A methionine on a helix of lactoylglutathione lyase, the target, lay in the middle of the site studied here, flanked by an arginine on the same helix, a proline-containing loop and a strand. The binder was a nanobody of 115 residues.

Target sequence: MKPFLEHLNMTSTDVDETVRFLMTAMPEFSIRGAGGGEKAQRWVHVGTDDSYLCIEDRGATERGPHRPYVHPGMNHMGFVVSDSAALAKRMQEAGYKQGAKYLDHPHRHRYYFFDHDGNEYEFVEYFSEDPSEKNKYES

Starting nanobody: QLQLVESGGGLVQAGGSMRLSCAASRNIISMEVGWHRQAPGKQRELVAKIYFDGAYYADSVKGRFTISRDNTKNTVYLQMNSLKVEDTAVYYCAAYDMRSGELYWGQGTQVTVSS

Computed backbone of the complex, before any changes:
């Protein structure tokens, strides 16, 4: 079995809202489990049978000082999706802040959105199954 | 405790339409709510689910079924159009409360599609 990214664990100022963001963008995701009650350490696992995000409540009410693309750390998360245009429409209609979009690559489209905590998510749709086409870095 | 009560099932001719309702005994806004079905001799399968603005559909019903919710009535609906004999099953409403980790099921409602 090849290694794969099985999960990412992150803190949210509002777990329900982060889950709402993820499942609005990717309705194929499910809530895999939840625990920790209504107080600190509440957690929710959202994803597929094979991979997920763990969203935790640690009592935070605001994002910390980390600035993506400036400070060391995570800049964005990327997900493969099957209909990126429909995704973008759902996210816009739900009122989420849109980032960049890149629609000129011959074998993929990419859309970016921000959750309520300012985390950036990339949604990529591929139009080829050929690795030489889908993994091509120049447009 | 959460109680889920399905209604709206019955007999319908192929090509027809039917709307199922799942009435909840309390607010379910923050829950993942879904419709499952079980045909005779088959395993129960997910048909559609909804969480806020995100709706998912199994491939077998995509384009024909629509899940929706009315939060003022604590009710989730399944609009079933272009019904096929293969859609015959007992349909169950399920709600997952991600704050308690509890999964709730309704009693089921029979949908029978005749040719």
């Amino acid at each position: 079995m090849k290694p794969f990214l099985e999960h990412l664990n992150m803190t949210s100022t509002d777990v329900d809202e982060t889950v709402r963001f993820l499942m609005t963008a990717m309705p194929e995701f499910s809530i895999r489990g939840a625990g920790g009650g209504e107080k600190a350490q509440r957690w929710v696992h959202v994803g597929t049978d094979d991979s997920y995000l763990c969203i935790e409540d640690r009592g935070a009410t605001e994002r910390g000082p980390h600035r993506p693309y400036v400070h060391p750390g995570m800049n964005h998360m990327g997900f493969v999706v099957s209909d990126s245009a429909a995704l973008a429409k759902r996210m816009q209609e739900a009122g989420y802040k849109q980032g960049a979009k890149y629609l000129d690559h011959p074998h993929r489209h990419r859309y970016y959105f921000f959750d309520h905590d300012g985390n950036e998510y990339e949604f990529v749709e591929y139009f080829s199954e050929d690795p030489s086409e889908k993994n091509k870095y120049e447009s | 405790q959460l109680q889920l009560v399905e209604s709206g099932g019955g007999l319908v001719q192929a090509g027809g339409s039917m709307r199922l309702s799942c009435a909840a005994s309390r607010n379910i806004i923050s829950m993942e709510v879904g419709w499952h079905r079980q045909a005779p001799g088959k395993q129960r399968e997910l048909v559609a689910k909804i969480y806020f603005d995100g709706a998912y559909y199994a491939d077998s019903v995509k384009g024909r079924f629509t899940i929706s919710r009315d939060n003022t009535k604590n009710t989730v609906y399944l609009q079933m159009n272009s019904l096929k004999v293969e859609d015959t099953a007992v349909y169950y409403c399920a709600a997952y409360d991600m704050r308690s980790g509890e999964l709730y099921w309704g009693q089921g409602t029979q949908v029978t599609v005749s040719s």

All structures and outcomes were computed, and none was measured in an experiment. Residues were numbered sequentially along each chain, without an antibody scheme. Each trial made one or two swaps in the working design, the best nanobody up to that point, and was judged against it.

With E32R and Y51S, the predicted hold of the binder on the target loosened greatly. Binder E32 in CDR1 had rested against target M23, while Y51 in CDR2 had covered V19, R20 and M23 on the target helix. The variant could not be placed reliably. Serine probably left that largely nonpolar patch uncovered, although the charge reversal at position 32 may have mattered as much.

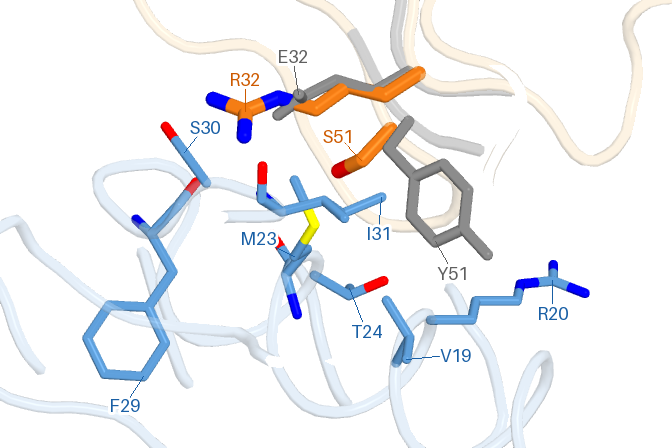
Y51S and E32R are overlaid on the earlier pose near target V19, R20 and M23, with old side chains gray, new ones orange and target residues blue. Each close-up shows one of several predicted models, with close polar atoms joined by dashes; the description keeps to bonds found in a majority of the models.

As for Y56K and M98D, the nanobody was predicted to bind far worse. Its Y56 in CDR2 had lain against target P27 and E28, and its M98 in CDR3 against target D16, V19, I31 and V44. No dependable complex emerged. An aspartate among hydrophobic side chains and beside another acid was a plausible cause, as was the loss of the ring.

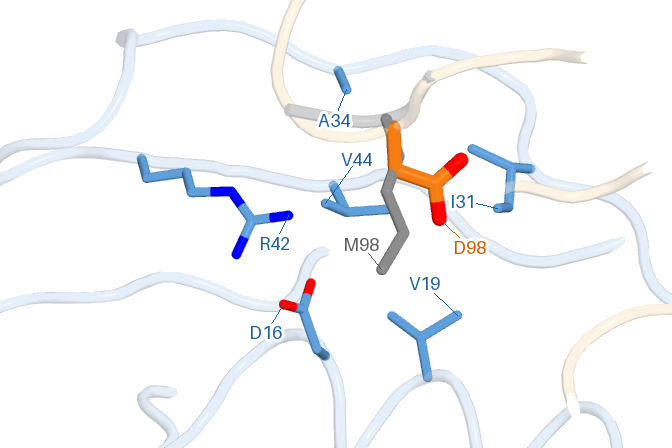
M98D is overlaid on the earlier pose among target D16, V19, I31 and V44.

When G101S was made, modelled recognition of the target improved. The CDR3 glycine had only grazed target A34, whereas serine formed a hydrogen bond to its backbone. That bond apparently outweighed the loss of contact between binder Y96 and target G33, and S101 entered the working design.

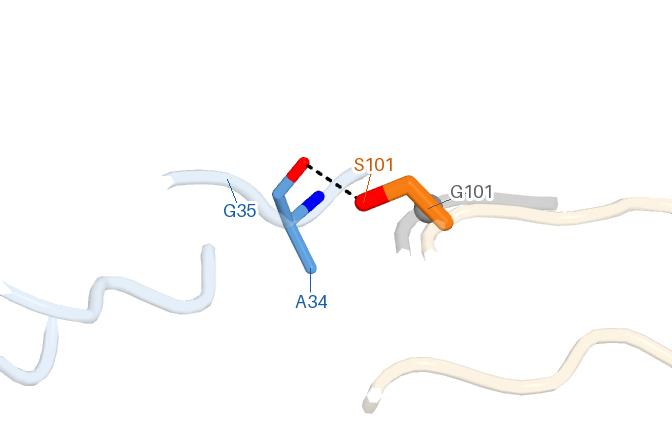
G101S is shown beside target A34 and G35.

Swapping in A55L and M98W gave a much weaker predicted binder, with no settled position on the target. Binder A55 had scarcely reached target P27, while M98 had fitted against target V19, I31 and V44. Tryptophan may have been too large for that space, or leucine may have crowded the loop.

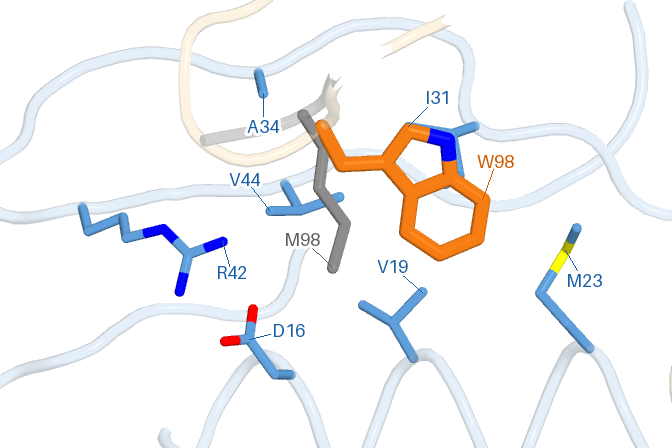
M98W is superimposed on the earlier pose near target V19, I31 and V44.

Computed binding strength for the F52R variant was far lower than for the working design. The CDR2 phenylalanine had leaned on target R20, and the variant had no trustworthy pose. An aromatic face pairs well with arginine, whereas a second positive charge would be expected to repel it.

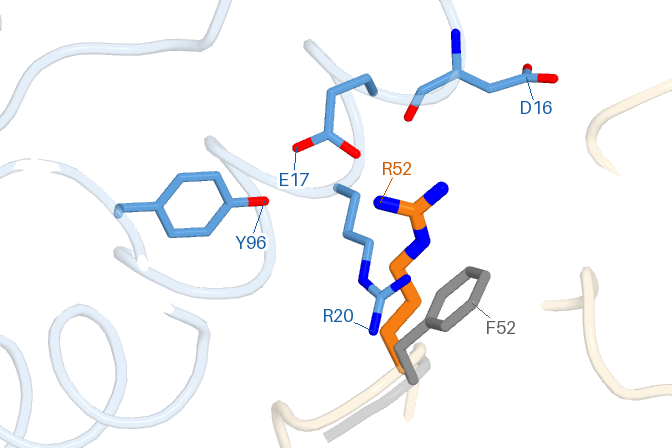
F52R is overlaid on the earlier pose near target D16, E17 and R20.

Once Y56R was made, the binder was predicted to grip the target much more loosely. Arginine might in principle have paired with target E28, but no convincing arrangement was found. The tyrosine's contribution therefore seemed to lie in the flat surface it presented to target P27 and E28.

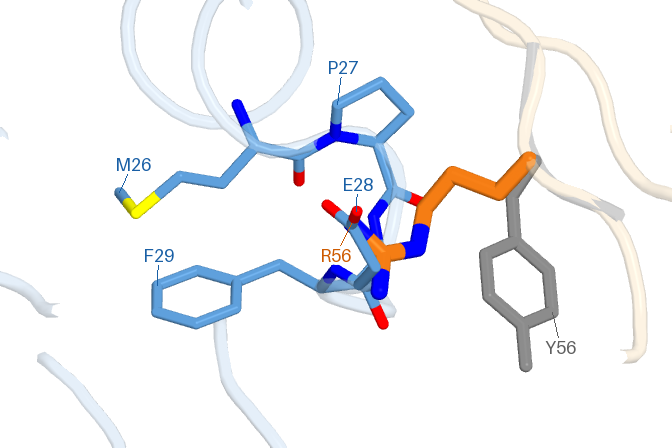
Y56R is set on the earlier pose beside target P27, E28 and F29.

With F52M, the modelled hold on the target loosened. Methionine still lay against target R20, and the penalty was smaller than with arginine. A flexible nonpolar chain appeared to be only a partial substitute for the ring.

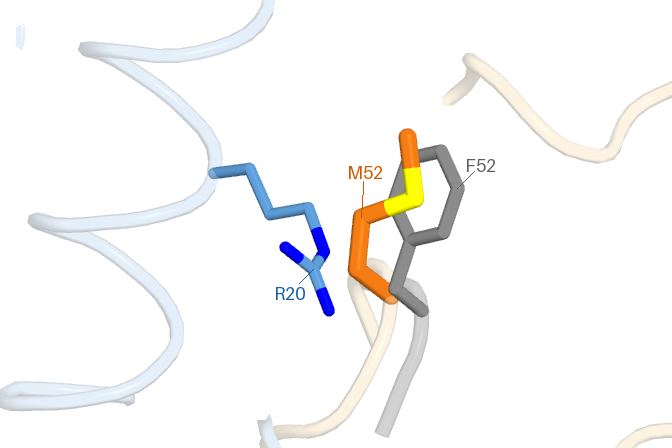
F52M is shown against target R20.

As for G54I and Y96D, the nanobody ended up binding far worse in the prediction, and its placement was uncertain. Binder G54 had been just within reach of target M23 and P27. Y96 in CDR3 had touched target I31 and hydrogen-bonded to the backbone of A34. Aspartate was probably too short to do both, though its effect could not be separated from that of isoleucine.

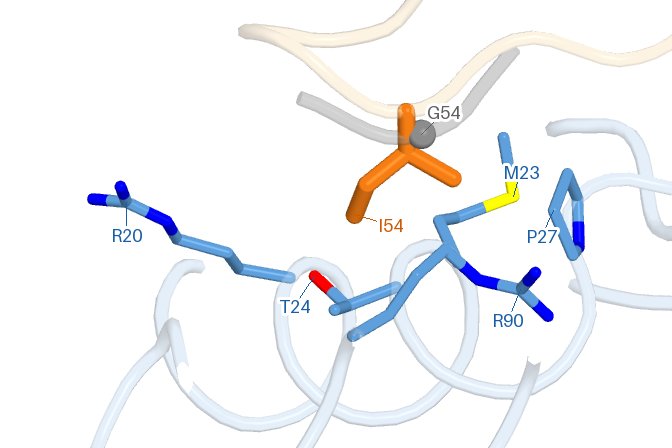
G54I is overlaid on the earlier pose near target M23, T24 and P27.

When F52Y and A55T were made, predicted recognition deteriorated sharply. Both swaps were modest, adding a hydroxyl to the ring beside target R20 and a branched side chain near target P27. The earlier contacts did not explain so large a loss, and the new ones were too uncertain to interpret.

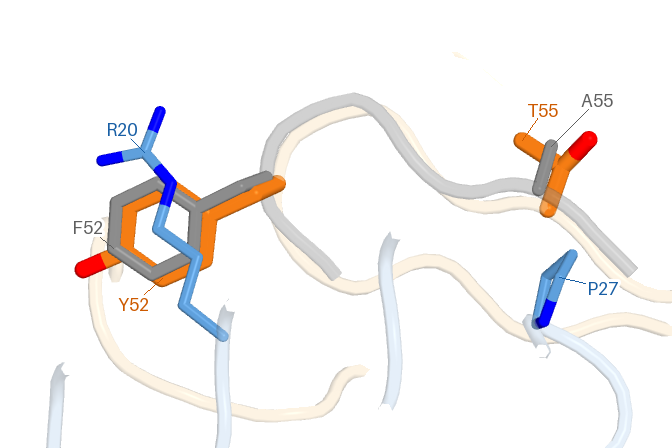
F52Y and A55T are shown with target R20 and P27.

Swapping in F52Q left a far weaker binder in the model, without a reliable pose. Glutamine resembles methionine in length but ends in a polar amide, so its poorer result suggested that target R20 was better met by a nonpolar surface.

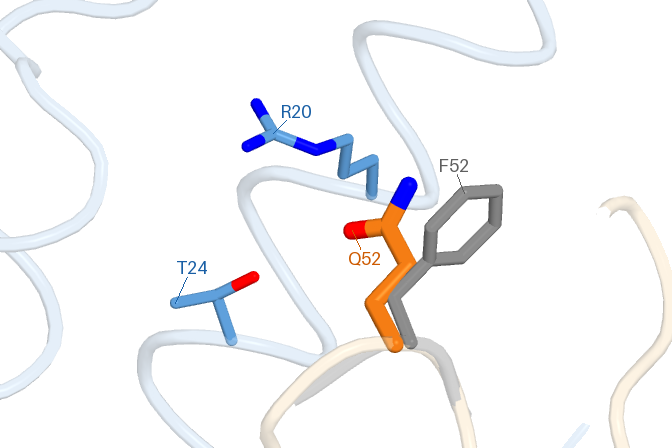
F52Q is shown near target R20 and T24.

Predicted binding strength for the variant carrying Y51K and Y96E fell far below that of the working design. Binder Y51 had spanned target V19, R20, M23 and I31, and binder Y96 had engaged the target strand at I31 and A34. No credible complex remained, perhaps because charged groups are costly to bury against hydrophobic residues, but either swap could have been responsible.

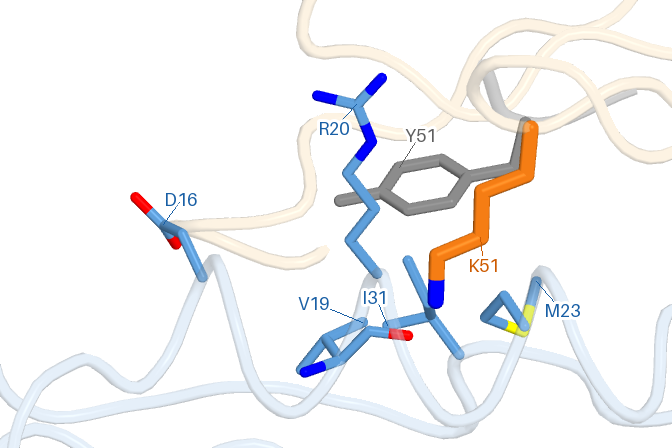
Y51K is superimposed on the earlier pose among target V19, R20, M23 and I31.

Once G54V was made, the expected grip on the target was much looser, and the binder could not be positioned with confidence. Glycine had only brushed target M23 and P27, so it had little contact to lose. Valine, which branches next to the backbone, may instead have crowded the interface or strained the CDR2 turn.

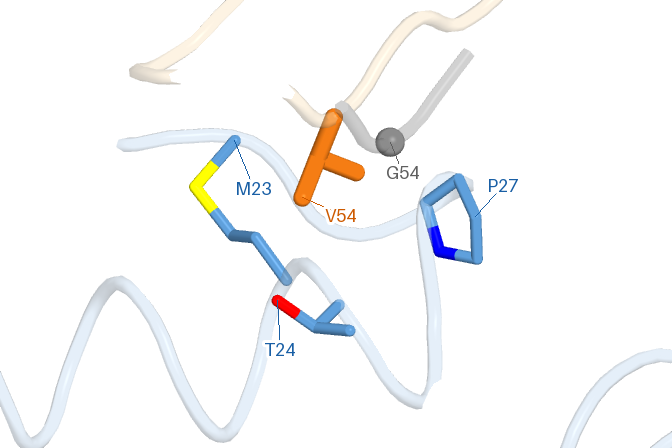
G54V is shown beside target M23, T24 and P27.

With Y56Q, the computed hold loosened severely, leaving no well-defined complex. A neutral polar residue had now failed, as arginine had, to replace the tyrosine on target P27 and E28. This pointed to the ring itself, since aromatic faces commonly stack on proline.

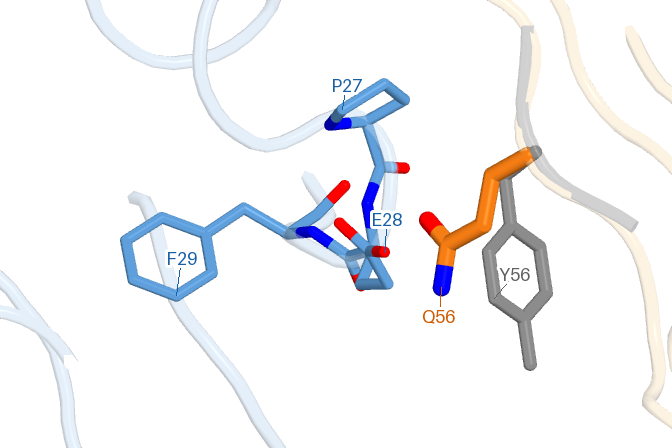
Y56Q is overlaid on the earlier pose beside target P27, E28 and F29.

As for E32Q and R99T, the nanobody was predicted to bind worse. Binder Q32 gave up target M23 but kept I31, touched S30 and hydrogen-bonded to the I31 backbone, while binder Y96 regained target G33. In CDR3, R99 had formed a salt bridge with target D16 despite the nearby positive charge of target R42, whereas T99 merely skimmed target G36 and R42. The lost salt bridge seemed the likelier cost.

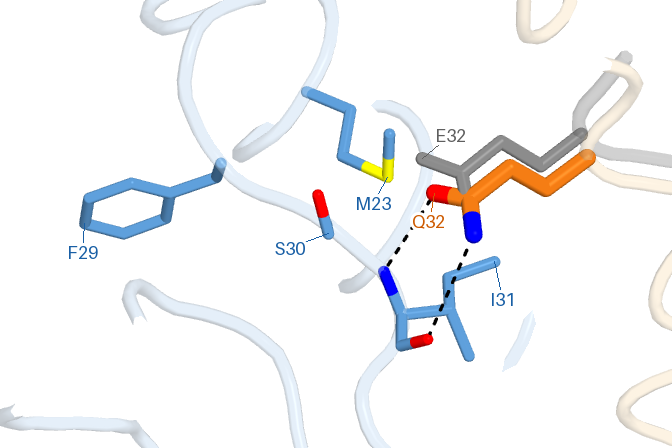
E32Q is shown with target M23, S30 and I31.

When Y56V and Y96W were made, modelled recognition deteriorated greatly, and the binding geometry was left in doubt. Valine removed the ring that had met target P27 and E28, which may have been enough, given the other swaps there. Whether tryptophan could have served against target I31 and A34 remained open.

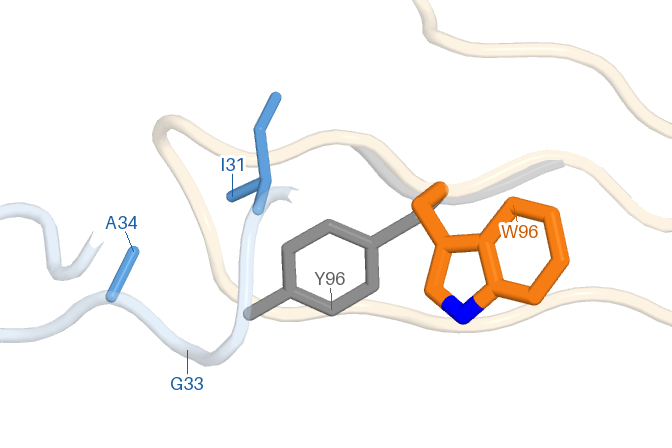
Y96W is set on the earlier pose near target I31, G33 and A34.

Swapping in E32Q and G54N produced a stronger predicted binder, and both were carried forward. Binder Q32 again hydrogen-bonded to the backbone of target I31, and binder Y96 again reached target G33, this time with R99 in place. N54 settled against target M23, T24 and P27 and formed a hydrogen bond to T24. Unlike valine, asparagine is polar and tolerates many backbone shapes typical of glycine, which may explain why it was accommodated. Neither swap was tested alone.

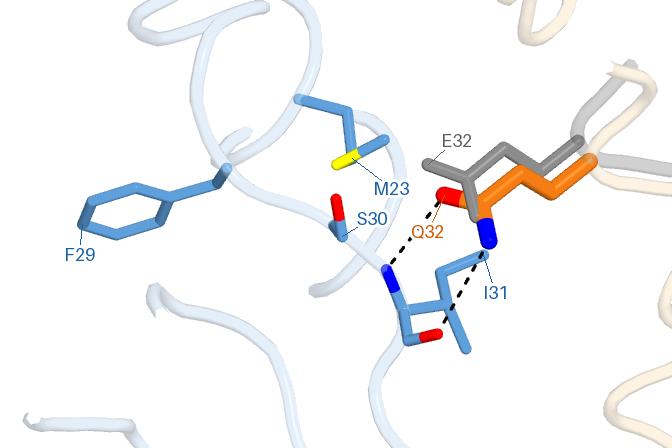
E32Q is shown alongside target F29, S30 and I31.

Computed binding strength for the variant with Y51F and M98Y was higher than for the working design, which then took up both swaps. Binder F51 kept target V19, M23 and I31 but no longer touched R20. Y98 preserved the methionine's contacts with target V19, I31 and V44 and added a hydrogen bond to D16, while binder K49 turned its contact with target S30 into a hydrogen bond. A ring with a polar tip plausibly suited a hydrophobic patch bordered by an acid, although the gain belonged to the pair.

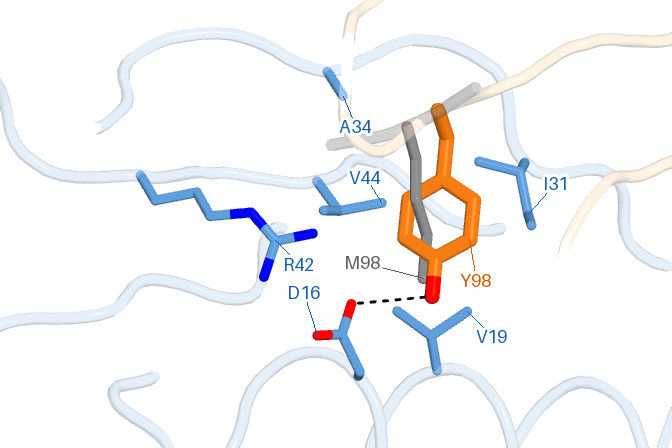
M98Y is shown among target D16, V19, I31 and V44.

Once N54Y and R99Y were made, the binder was expected to grip far more loosely, and no secure placement was obtained. The swaps removed the amide bonded to target T24 and the charge paired with target D16. Either loss, or the bulk of a ring beside target P27, could have accounted for the result.

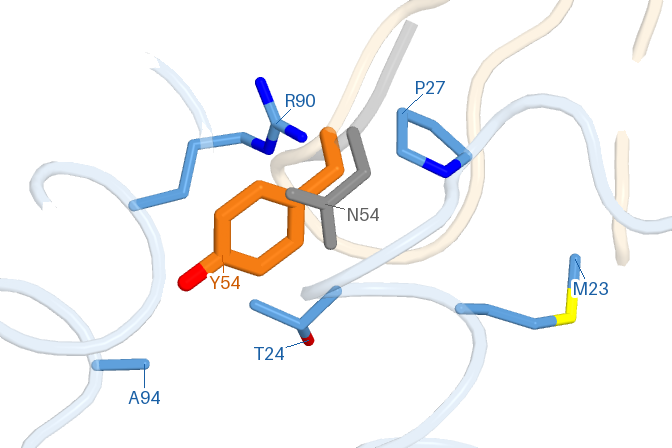
N54Y is overlaid on the earlier pose near target M23, T24 and P27.

The best design overall carried E32Q, Y51F, G54N, M98Y and G101S. It was predicted to bind far better than the starting nanobody, and its interface was modelled with confidence.

Final nanobody: QLQLVESGGGLVQAGGSMRLSCAASRNIISMQVGWHRQAPGKQRELVAKIFFDNAYYADSVKGRFTISRDNTKNTVYLQMNSLKVEDTAVYYCAAYDYRSSELYWGQGTQVTVSS

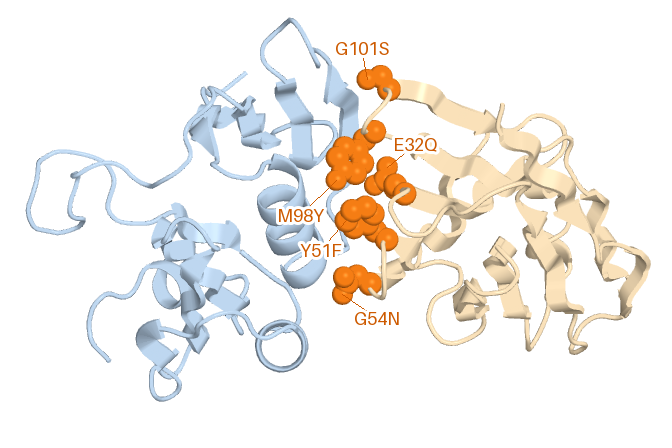
The final complex is shown with the target pale blue, the binder pale orange and the side chains that differ from the start as orange spheres.

Taken together, the predictions favored a binder that met this site with aromatic rings: F51 over target V19, M23 and I31, F52 against target R20, Y56 on target P27 and E28, Y96 along the target strand, and Y98 between the hydrophobic patch and target D16. Around these they favored polar partners, with binder Q32, K49 and S101 bonding to the target backbone at I31, F29 and A34 respectively, N54 bonding to target T24, and a positive charge at position 99 facing target D16.

Single swaps gave the firmest evidence, supporting phenylalanine at binder position 52, tyrosine at 56 and serine at 101, and arguing against valine at 54. Paired swaps suggested, less certainly, avoiding charged residues at 51, 96 and 98, tryptophan at 98, bulky side chains at 54, anything larger than alanine at 55, and removal of the arginine at 99.